Researcher: The target is a DNA-deoxyinosine glycosylase from Eubacteriales, possibly just one domain of it.

Target sequence: MKICFFEPVYSSESKILILGTMPSVMSVKNGFYYSHPQNIFWRVMTEVLGEQKAPQSPEEKRNMMLKHDIAIWDVLYSCEIKNSSDASIKKPVANNLELVIKNSKISAVFTTGKTAEKLYNKLCYNKTGIKSINLPSTSPANRGNYNYEQTVEHYKVILNYL

Starting minibinder: PSFEEASDDEREELEREIRILRLFREFLKAAIREISEDDDDDDDDEEVIKELEDEIEEVEYELAEMEGRFSASELEERRRRFHHH

Modelled complex:
């Protein structure tokens, strides 16, 4: 049986796709995208989308994304491959973003942080044909370039596509 | 809880998490190799590689903690077997 960390969140009505690089260790342990306690993604999205309270559970987070026609996934394929050995992974493998895009109304793709942007351009852009719009990373590891308010201002660009 | 206190289901979940983290580490290493093989000499590549290396360090820290838990339990089990002689 193939085990994937996170399936994409999307519906046939999704209008935008937001991509990180891959799940962090803490997000996997907490069971949903961007769920590291110090990751500000859900705070930022709550403010940008005009919600009154940040979602807490994975189901609330999924429902908020779907309510606003937002798809989320990651650039890198992160499913456990049966009989895989560590030595067999020689090149990064991207998620099949085209299937999500073709089965929805997605017209804009956003990458969170420079790593996601670099890998999207290298692995995905030739297949999707959509140039990504880069957003600041919300991860604590990428701190330094923007404070919370500046990050919210950058993320408001998604509203132009909803 | 410690490994000795874990049910069979909890042990299986811990083993799955370790496999997942090892896979994470290999994907991150593969991403670094892909970016390093590119000849475009982008200044952003240095920053991207550093971010990936920092993520690998986080994964390796978690693995060390979890695998230490298994190592302690495994050694305990071996000691019990030898004490019956």
């Amino acid at each position: 049986m193939k085990i994937c960390f996170f399936e994409p969140v999307y519906s046939s009505e999704s209008k935008i796709l937001i991509l990180g690089t891959m799940p962090s260790v803490m997000s996997v342990k907490n069971g949903f995208y961007y769920s590291h306690p110090q990751n500000i993604f859900w705070r930022v999205m709550t403010e940008v989308l005009g919600e009154q309270k940040a979602p807490q559970s994975p189901e609330e987070k999924r429902n908020m994304m779907l309510k606003h026609d937002i798809a989320i996934w990651d650039v890198l394929y992160s499913c456990e491959i049966k009989n895989s050995s560590d030595a067999s992974i020689k090149k990064p493998v991207a998620n099949n973003l085209e299937l999500v895009i073709k089965n929805s109304k997605i017209s804009a793709v956003f990458t969170t942080g420079k790593t996601a942007e670099k890998l999207y351009n290298k692995l995905c852009y030739n297949k999707t044909g959509i140039k990504s719009i880069n957003l600041p990373s919300t991860s604590p590891a990428n701190r330094g370039n923007y404070n919370y308010e500046q990050t919210v201002e950058h993320y408001k660009v998604i509203l132009n596509y909803l | 809880p410690s490994f000795e206190e874990a049910s069979d289901d909890e042990r299986e979940e811990l083993e799955r998490e370790i496999r997942i983290l090892r896979l994470f580490r290999e994907f991150l290493k593969a991403a670094i190799r892909e970016i390093s093989e590119d000849d475009d000499d982008d200044d952003d590549d240095e920053e991207v590689i550093k971010e990936l290396e920092d993520e690998i360090e986080e994964v390796e820290y978690e693995l060390a903690e979890m695998e230490g838990r298994f190592s302690a339990s495994e050694l305990e089990e071996r000691r019990r077997r030898f004490h019956h002689h």

What is the site like?

Modeller: It combines target loops, around Phe5, Met22, Ser78 and Pro92, with helices bearing Val25 and a lysine-rich stretch from Lys114 to Lys122. The binder meets it with two helices joined by an acidic loop. All structures and binding effects here are computed, not measured.

Researcher: With binder Arg25 to Glu and Glu37 to Asp, does predicted binding go down?

Modeller: No, it stays level. Position 25, on the first helix, has no steady target contact either way, and shortening residue 37 only removes a glancing approach to target Lys91. The start remains the best design so far.

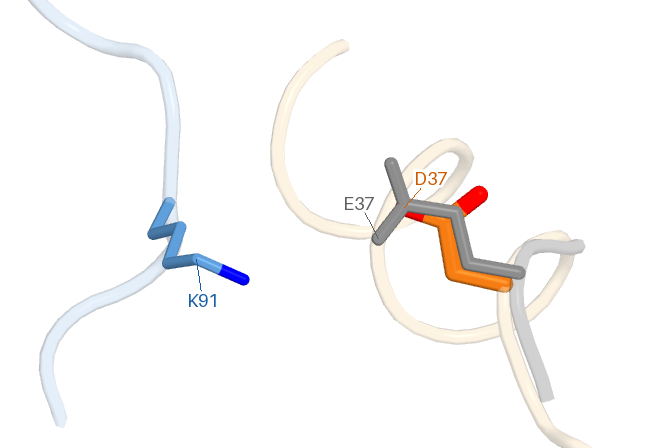
Glu37 to Asp near target Lys91, with the old side chain gray, the new one orange and target residues blue. In every panel, a dashed line is a polar contact in that particular model; the description keeps to bonds found in a majority of the models.

Researcher: How would you classify the effect of Asp45 to Asn with Glu51 to Arg?

Modeller: Predicted binding is essentially unchanged. On the second helix, residue 45 trades its salt bridge to target Lys118 for a hydrogen bond. Residue 51 moves its hydrogen bond from target Thr115 to Asn142. Replacement polar contacts may explain the tolerance.

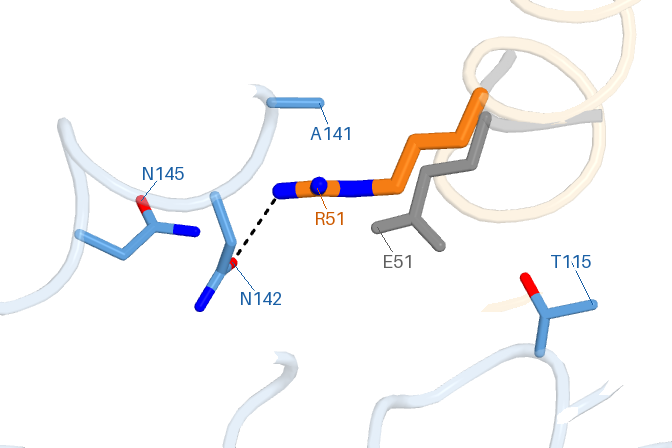
Glu51 to Arg with target Thr115, Ala141, Asn142 and Asn145.

Researcher: Which direction does Ala30 to Arg with Glu55 to Ala take?

Modeller: Downward: predicted binding deteriorates. Ala30 sat against target Lys91 and Pro92, whereas arginine reaches Ile89 and Val93. Residue 55 is marginal either way. The pose shifts, and binder Arg19 loses its salt bridge to target Glu80. Arginine may be too bulky here, though its effect isn't isolated.

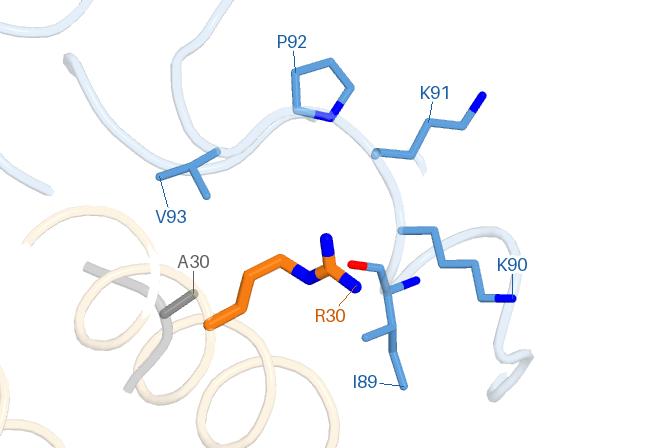
Ala30 to Arg with target Ile89, Lys90, Lys91, Pro92 and Val93.

Researcher: Does Val48 to Ile improve binding, or is it a liability?

Modeller: Neither; it is predicted to be neutral. This second-helix residue keeps its packing on target Lys114 and Thr115, and the extra carbon reaches Lys118. Binder Glu51 meanwhile stops packing against target Asn142. The substitution is not kept.

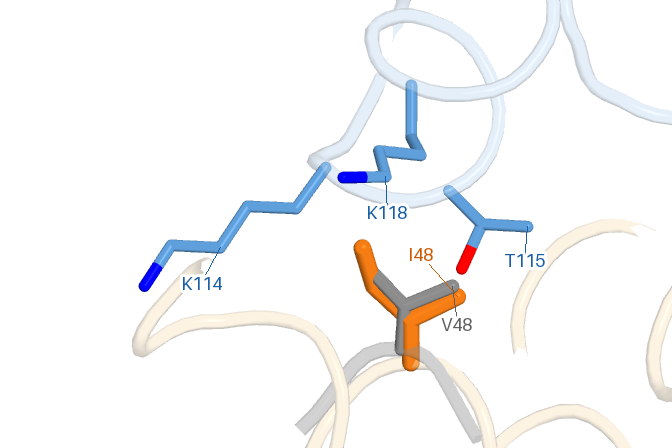
Val48 to Ile with target Lys114, Thr115 and Lys118.

Researcher: After Glu55 to Asp, does binding drop?

Modeller: No, the prediction holds level. Glutamate only grazed target Pro23, Ser24 and Val25, so the shorter aspartate probably gives up little by falling out of reach.

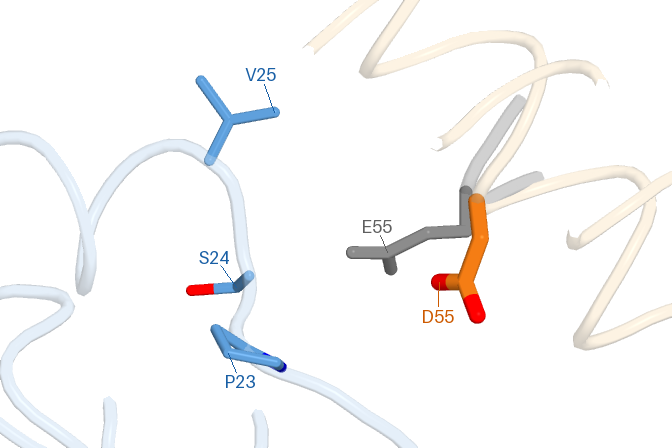
Glu55 to Asp with target Pro23, Ser24 and Val25.

Researcher: Is binding increased, decreased or unchanged by Phe24 to Leu with Glu58 to Lys?

Modeller: About unchanged, as modelled. Phe24, on the first helix, covered target Phe5, Met22, Pro23, Val25 and Val28. Leucine retains Phe5 and Met22, while binder Glu55 picks up contacts with target Ser24 and Val25. Residue 58 stays peripheral. This greasy patch apparently doesn't require an aromatic ring.

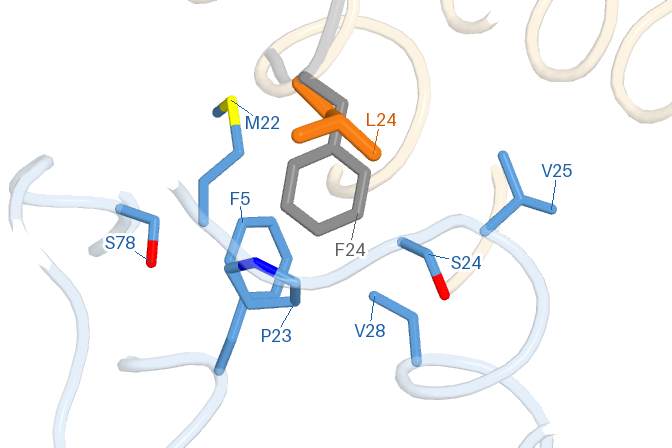
Phe24 to Leu with target Phe5, Met22, Pro23, Ser24, Val25, Val28 and Ser78.

Researcher: Which way does binding move for Phe27 to Ala with Arg33 to Asp?

Modeller: No real change is predicted. Alanine gives up the ring's packing on target Met22, Tyr77, Ser78 and Ile89, and residue 33 loses its hydrogen bond to the Ile89 backbone. There may be compensation: binder Leu23 gains target Ser78 and Cys79, and binder Glu26 pairs with target Lys91.

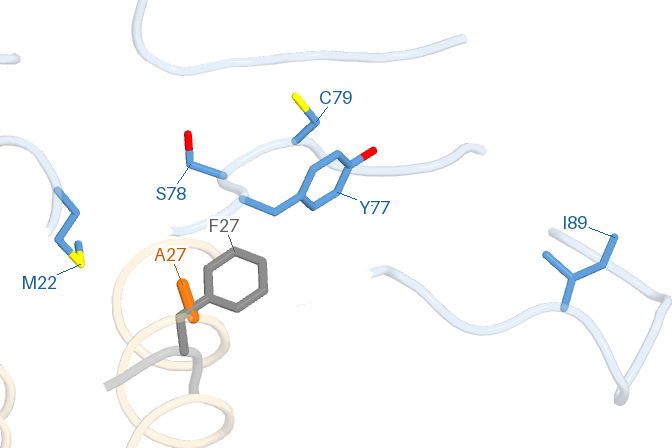
Phe27 to Ala with target Met22, Tyr77, Ser78, Cys79 and Ile89.

Researcher: Is Leu52 to Tyr with Glu58 to Ala a help or a liability?

Modeller: A predicted liability. Leu52 rested on target Thr115, but tyrosine merely skims Thr21 and Met22. Residue 58 loses a faint contact with target His36, and first-helix contacts with target Val25, Lys91 and Leu119 disappear. A poorly fitting ring is plausible, but either substitution could contribute.

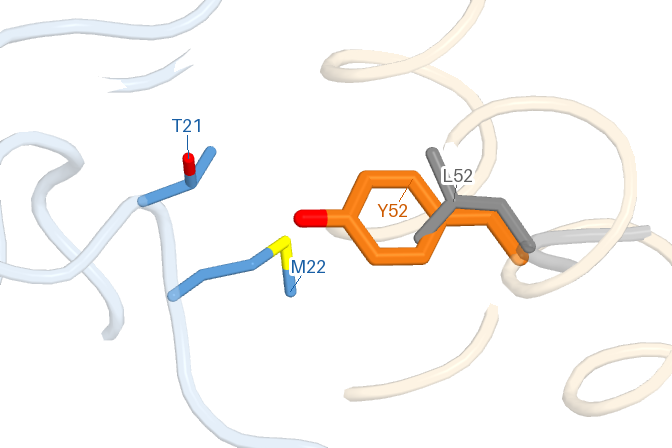
Leu52 to Tyr near target Thr21 and Met22, with the old binder laid onto the new pose.

Researcher: Does binding fall with Phe24 to Tyr and Ala30 to Met?

Modeller: Yes, it is predicted to fall. Tyrosine gains target Ser24 but leaves Phe5 and Val28, while methionine keeps target Lys91 and loses Pro92. Binder Arg33 and Glu34 also lose their bonds to that loop. A hydroxyl may suit the greasy patch poorly, or position 30 may lack room.

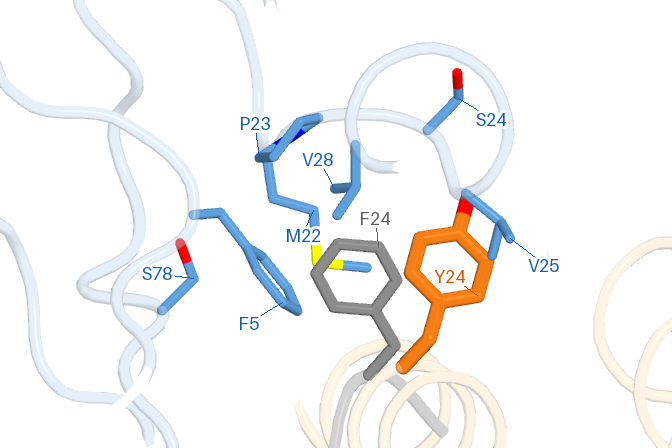
Phe24 to Tyr with target Phe5, Met22, Pro23, Ser24, Val25, Val28 and Ser78.

Researcher: How would you classify Glu47 to Tyr?

Modeller: Expected binding is about unchanged. On the second helix, tyrosine still lies against target Lys114 but cannot form the salt bridge. Binder Asp44 also pairs with that lysine, which may make this bridge dispensable.

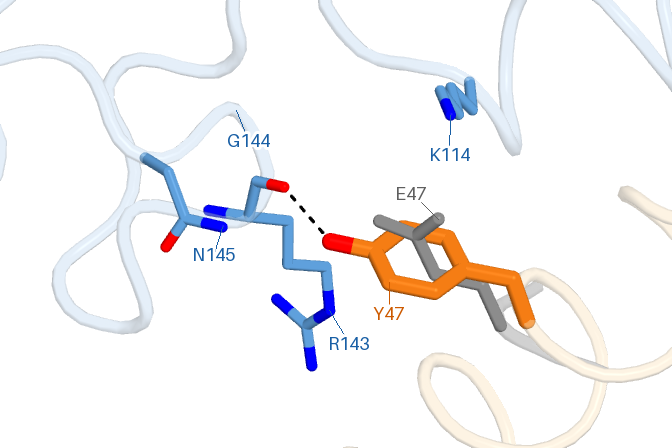
Glu47 to Tyr with target Lys114, Arg143, Gly144 and Asn145.

Researcher: What is the direction of any change for Arg22 to Lys?

Modeller: There is little change in the prediction. Both side chains are positive, and both only brush target Asp86 from the first helix.

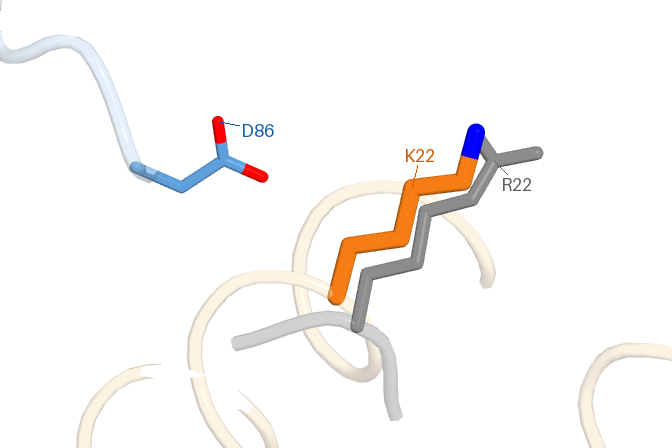
Arg22 to Lys near target Asp86.

Researcher: Does Asp44 to Asn with Val48 to Lys help or hurt?

Modeller: It hurts predicted binding severely, and the binder can no longer be placed with confidence. Asp44 formed a salt bridge with target Lys114, and Val48 packed on Lys114 and Thr115. Removing a negative charge and adding a positive one beside the target's lysines probably causes repulsion, though there are no reliable new contacts to check.

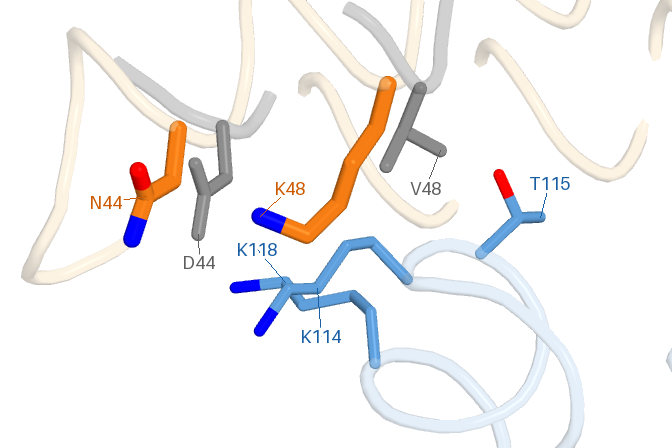
Val48 to Lys and Asp44 to Asn with target Lys114, Thr115 and Lys118.

Researcher: With Phe24 to Leu and Val48 to Ile together, does binding go down?

Modeller: No, it is predicted to go up, making this mutant the best design so far. Leucine holds target Phe5, Met22 and Val25, isoleucine extends to Lys118, and binder Glu58 settles against target Val25. Ile48 was neutral alone, as was Leu24 alongside Lys58, so the gain may depend on the combination. The contacts don't clearly show why.

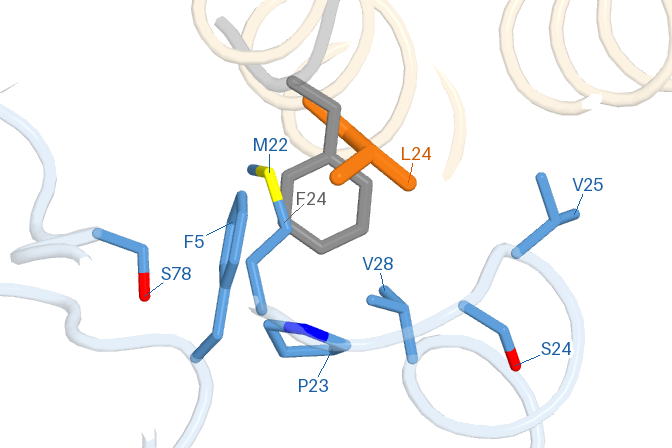
Phe24 to Leu with target Phe5, Met22, Pro23, Ser24, Val25, Val28 and Ser78.

Researcher: On that background, how do you classify Leu21 to Val with Glu34 to Phe?

Modeller: Predicted binding is increased, and both substitutions carry forward. Residue 21 keeps its contact with target Val25. Residue 34, late in the first helix, gives up a salt bridge to target Lys122 but packs on Leu119 and Leu123 as well as Pro92 and Lys122. Binder Asp40 now pairs with that lysine. Covering the leucines is a likely benefit, although Val21 may share the credit.

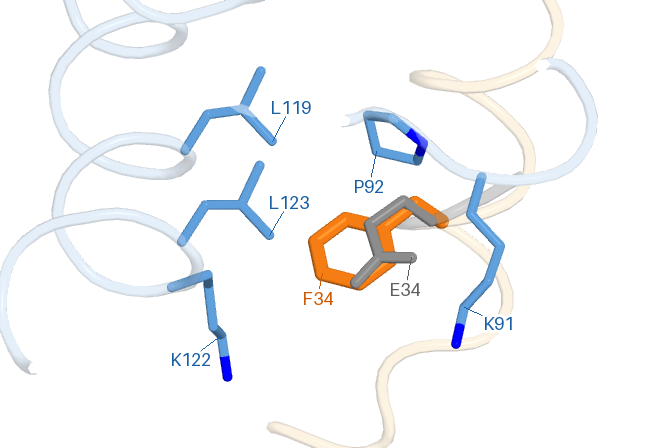
Glu34 to Phe with target Lys91, Pro92, Leu119, Lys122 and Leu123.

Researcher: And which direction for Phe27 to Asn?

Modeller: Upward: predicted binding improves, and this becomes the best design so far. The ring packed on target Phe5, Met22, Ser78, Cys79 and Ile89. Asparagine keeps Phe5 and Met22 and hydrogen bonds to Ser78, while binder Ile20 and Val21 gain target Val28. Since alanine was also tolerated in an earlier pair, bulk seems unnecessary here, and a small amide may better match the serine's hydroxyl.

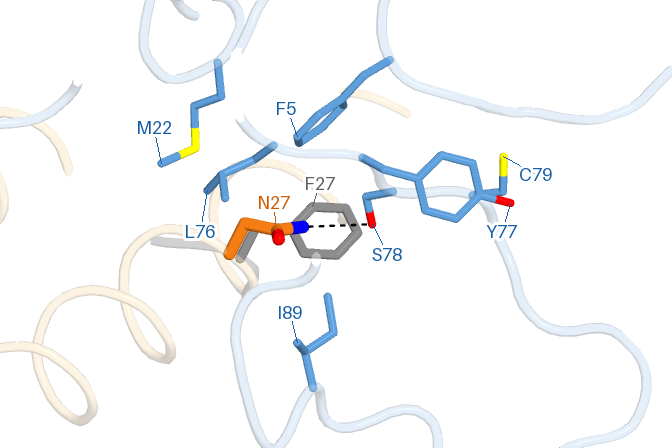
Phe27 to Asn with target Phe5, Met22, Leu76, Tyr77, Ser78, Cys79 and Ile89.

Researcher: Is Glu12 to Asp with Glu51 to Gln an improvement or a liability?

Modeller: Neither; the prediction is neutral, so they are not kept. Position 12 has no steady target contact before or after. Gln51 still rests on target Asn142 but loses glutamate's hydrogen bonds to Thr115 and Asn142, apparently at little cost.

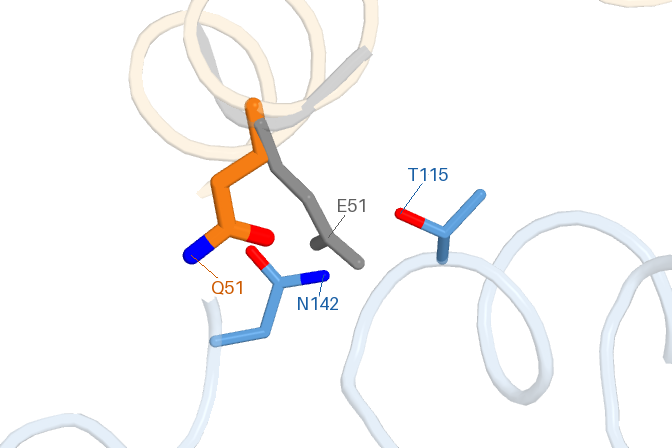
Glu51 to Gln with target Thr115 and Asn142.

Researcher: Does binding decline after Glu15 to Gln with Glu51 to Gln?

Modeller: No, modelled binding stays level. Position 15 makes no lasting contact in either form, and Gln51 now only grazes target Thr115 and Asn142. This again suggests that Glu51's hydrogen bonds contribute little.

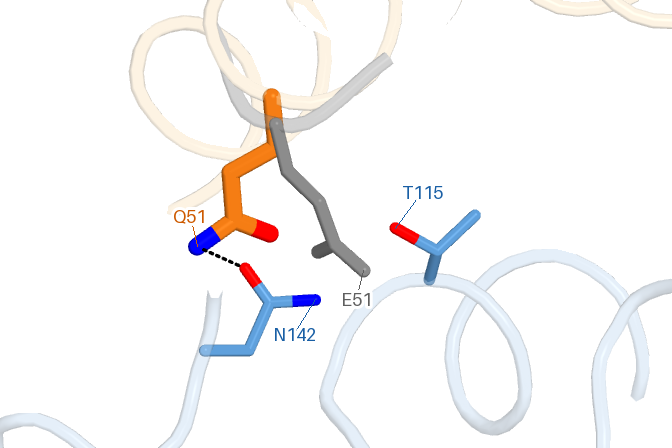
Glu51 to Gln with target Thr115 and Asn142.

Researcher: How would you classify Leu23 to Lys with Phe34 to Trp?

Modeller: Predicted binding is sharply decreased. Leu23, on the first helix, packed against target Ile3, Phe5, Ser78, Cys79 and Glu80. Lysine abandons them for a hydrogen bond to the Ser85 backbone. Tryptophan keeps most of Phe34's contacts but loses target Leu119. Lost hydrophobic packing is the likely cause, though the substitutions can't be separated.

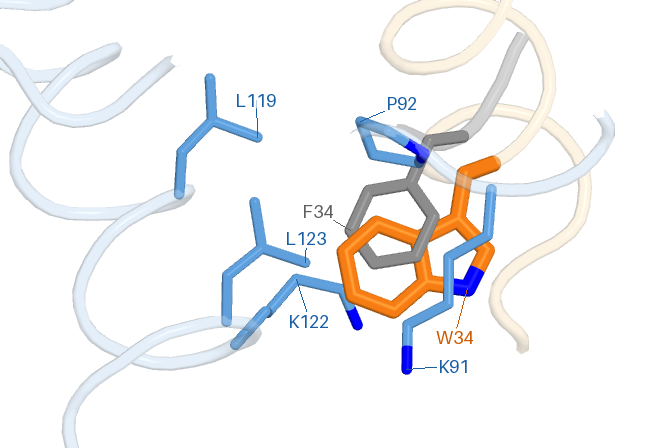
Phe34 to Trp with target Lys91, Pro92, Leu119, Lys122 and Leu123.

Researcher: Which design is best overall?

Modeller: The one carrying Leu21 to Val, Phe24 to Leu, Phe27 to Asn, Glu34 to Phe and Val48 to Ile. It is predicted to bind far better than the start, with a confidently modelled interface.

Final sequence: PSFEEASDDEREELEREIRIVRLLRENLKAAIRFISEDDDDDDDDEEIIKELEDEIEEVEYELAEMEGRFSASELEERRRRFHHH

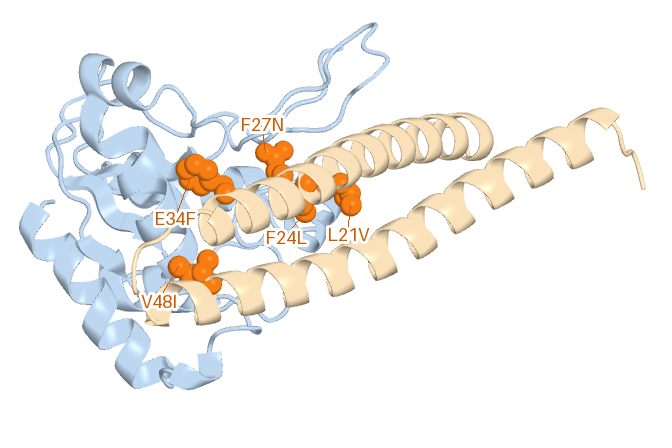
The whole final complex, with the target pale blue, the binder pale orange and side chains that differ from the start as orange spheres.

Researcher: What does this target want from a binder?

Modeller: The predictions favor moderately sized aliphatic residues at binder positions 20, 21, 23 and 24, covering target Ile3, Phe5, Met22, Val25 and Val28. Position 27 does best with asparagine, which hydrogen bonds to target Ser78. Further along, they favor alanine at 30 and phenylalanine at 34, the latter against target Pro92, Leu119 and Leu123.

On the second helix, they favor Ile48 and Leu52 over target Thr115. Acidic residues in the binder's loop and at the start of that helix complement target Lys114, Lys118 and Lys122, although the individual salt bridges from 45 and 47 appear replaceable. Position 51 tolerates different polar side chains.

They argue against lysine at 23 or 48, losing the charge at 44, larger residues at 30, tyrosine at 24 or 52, and tryptophan at 34. Each of these appeared only in a paired substitution, so its individual cost remains uncertain.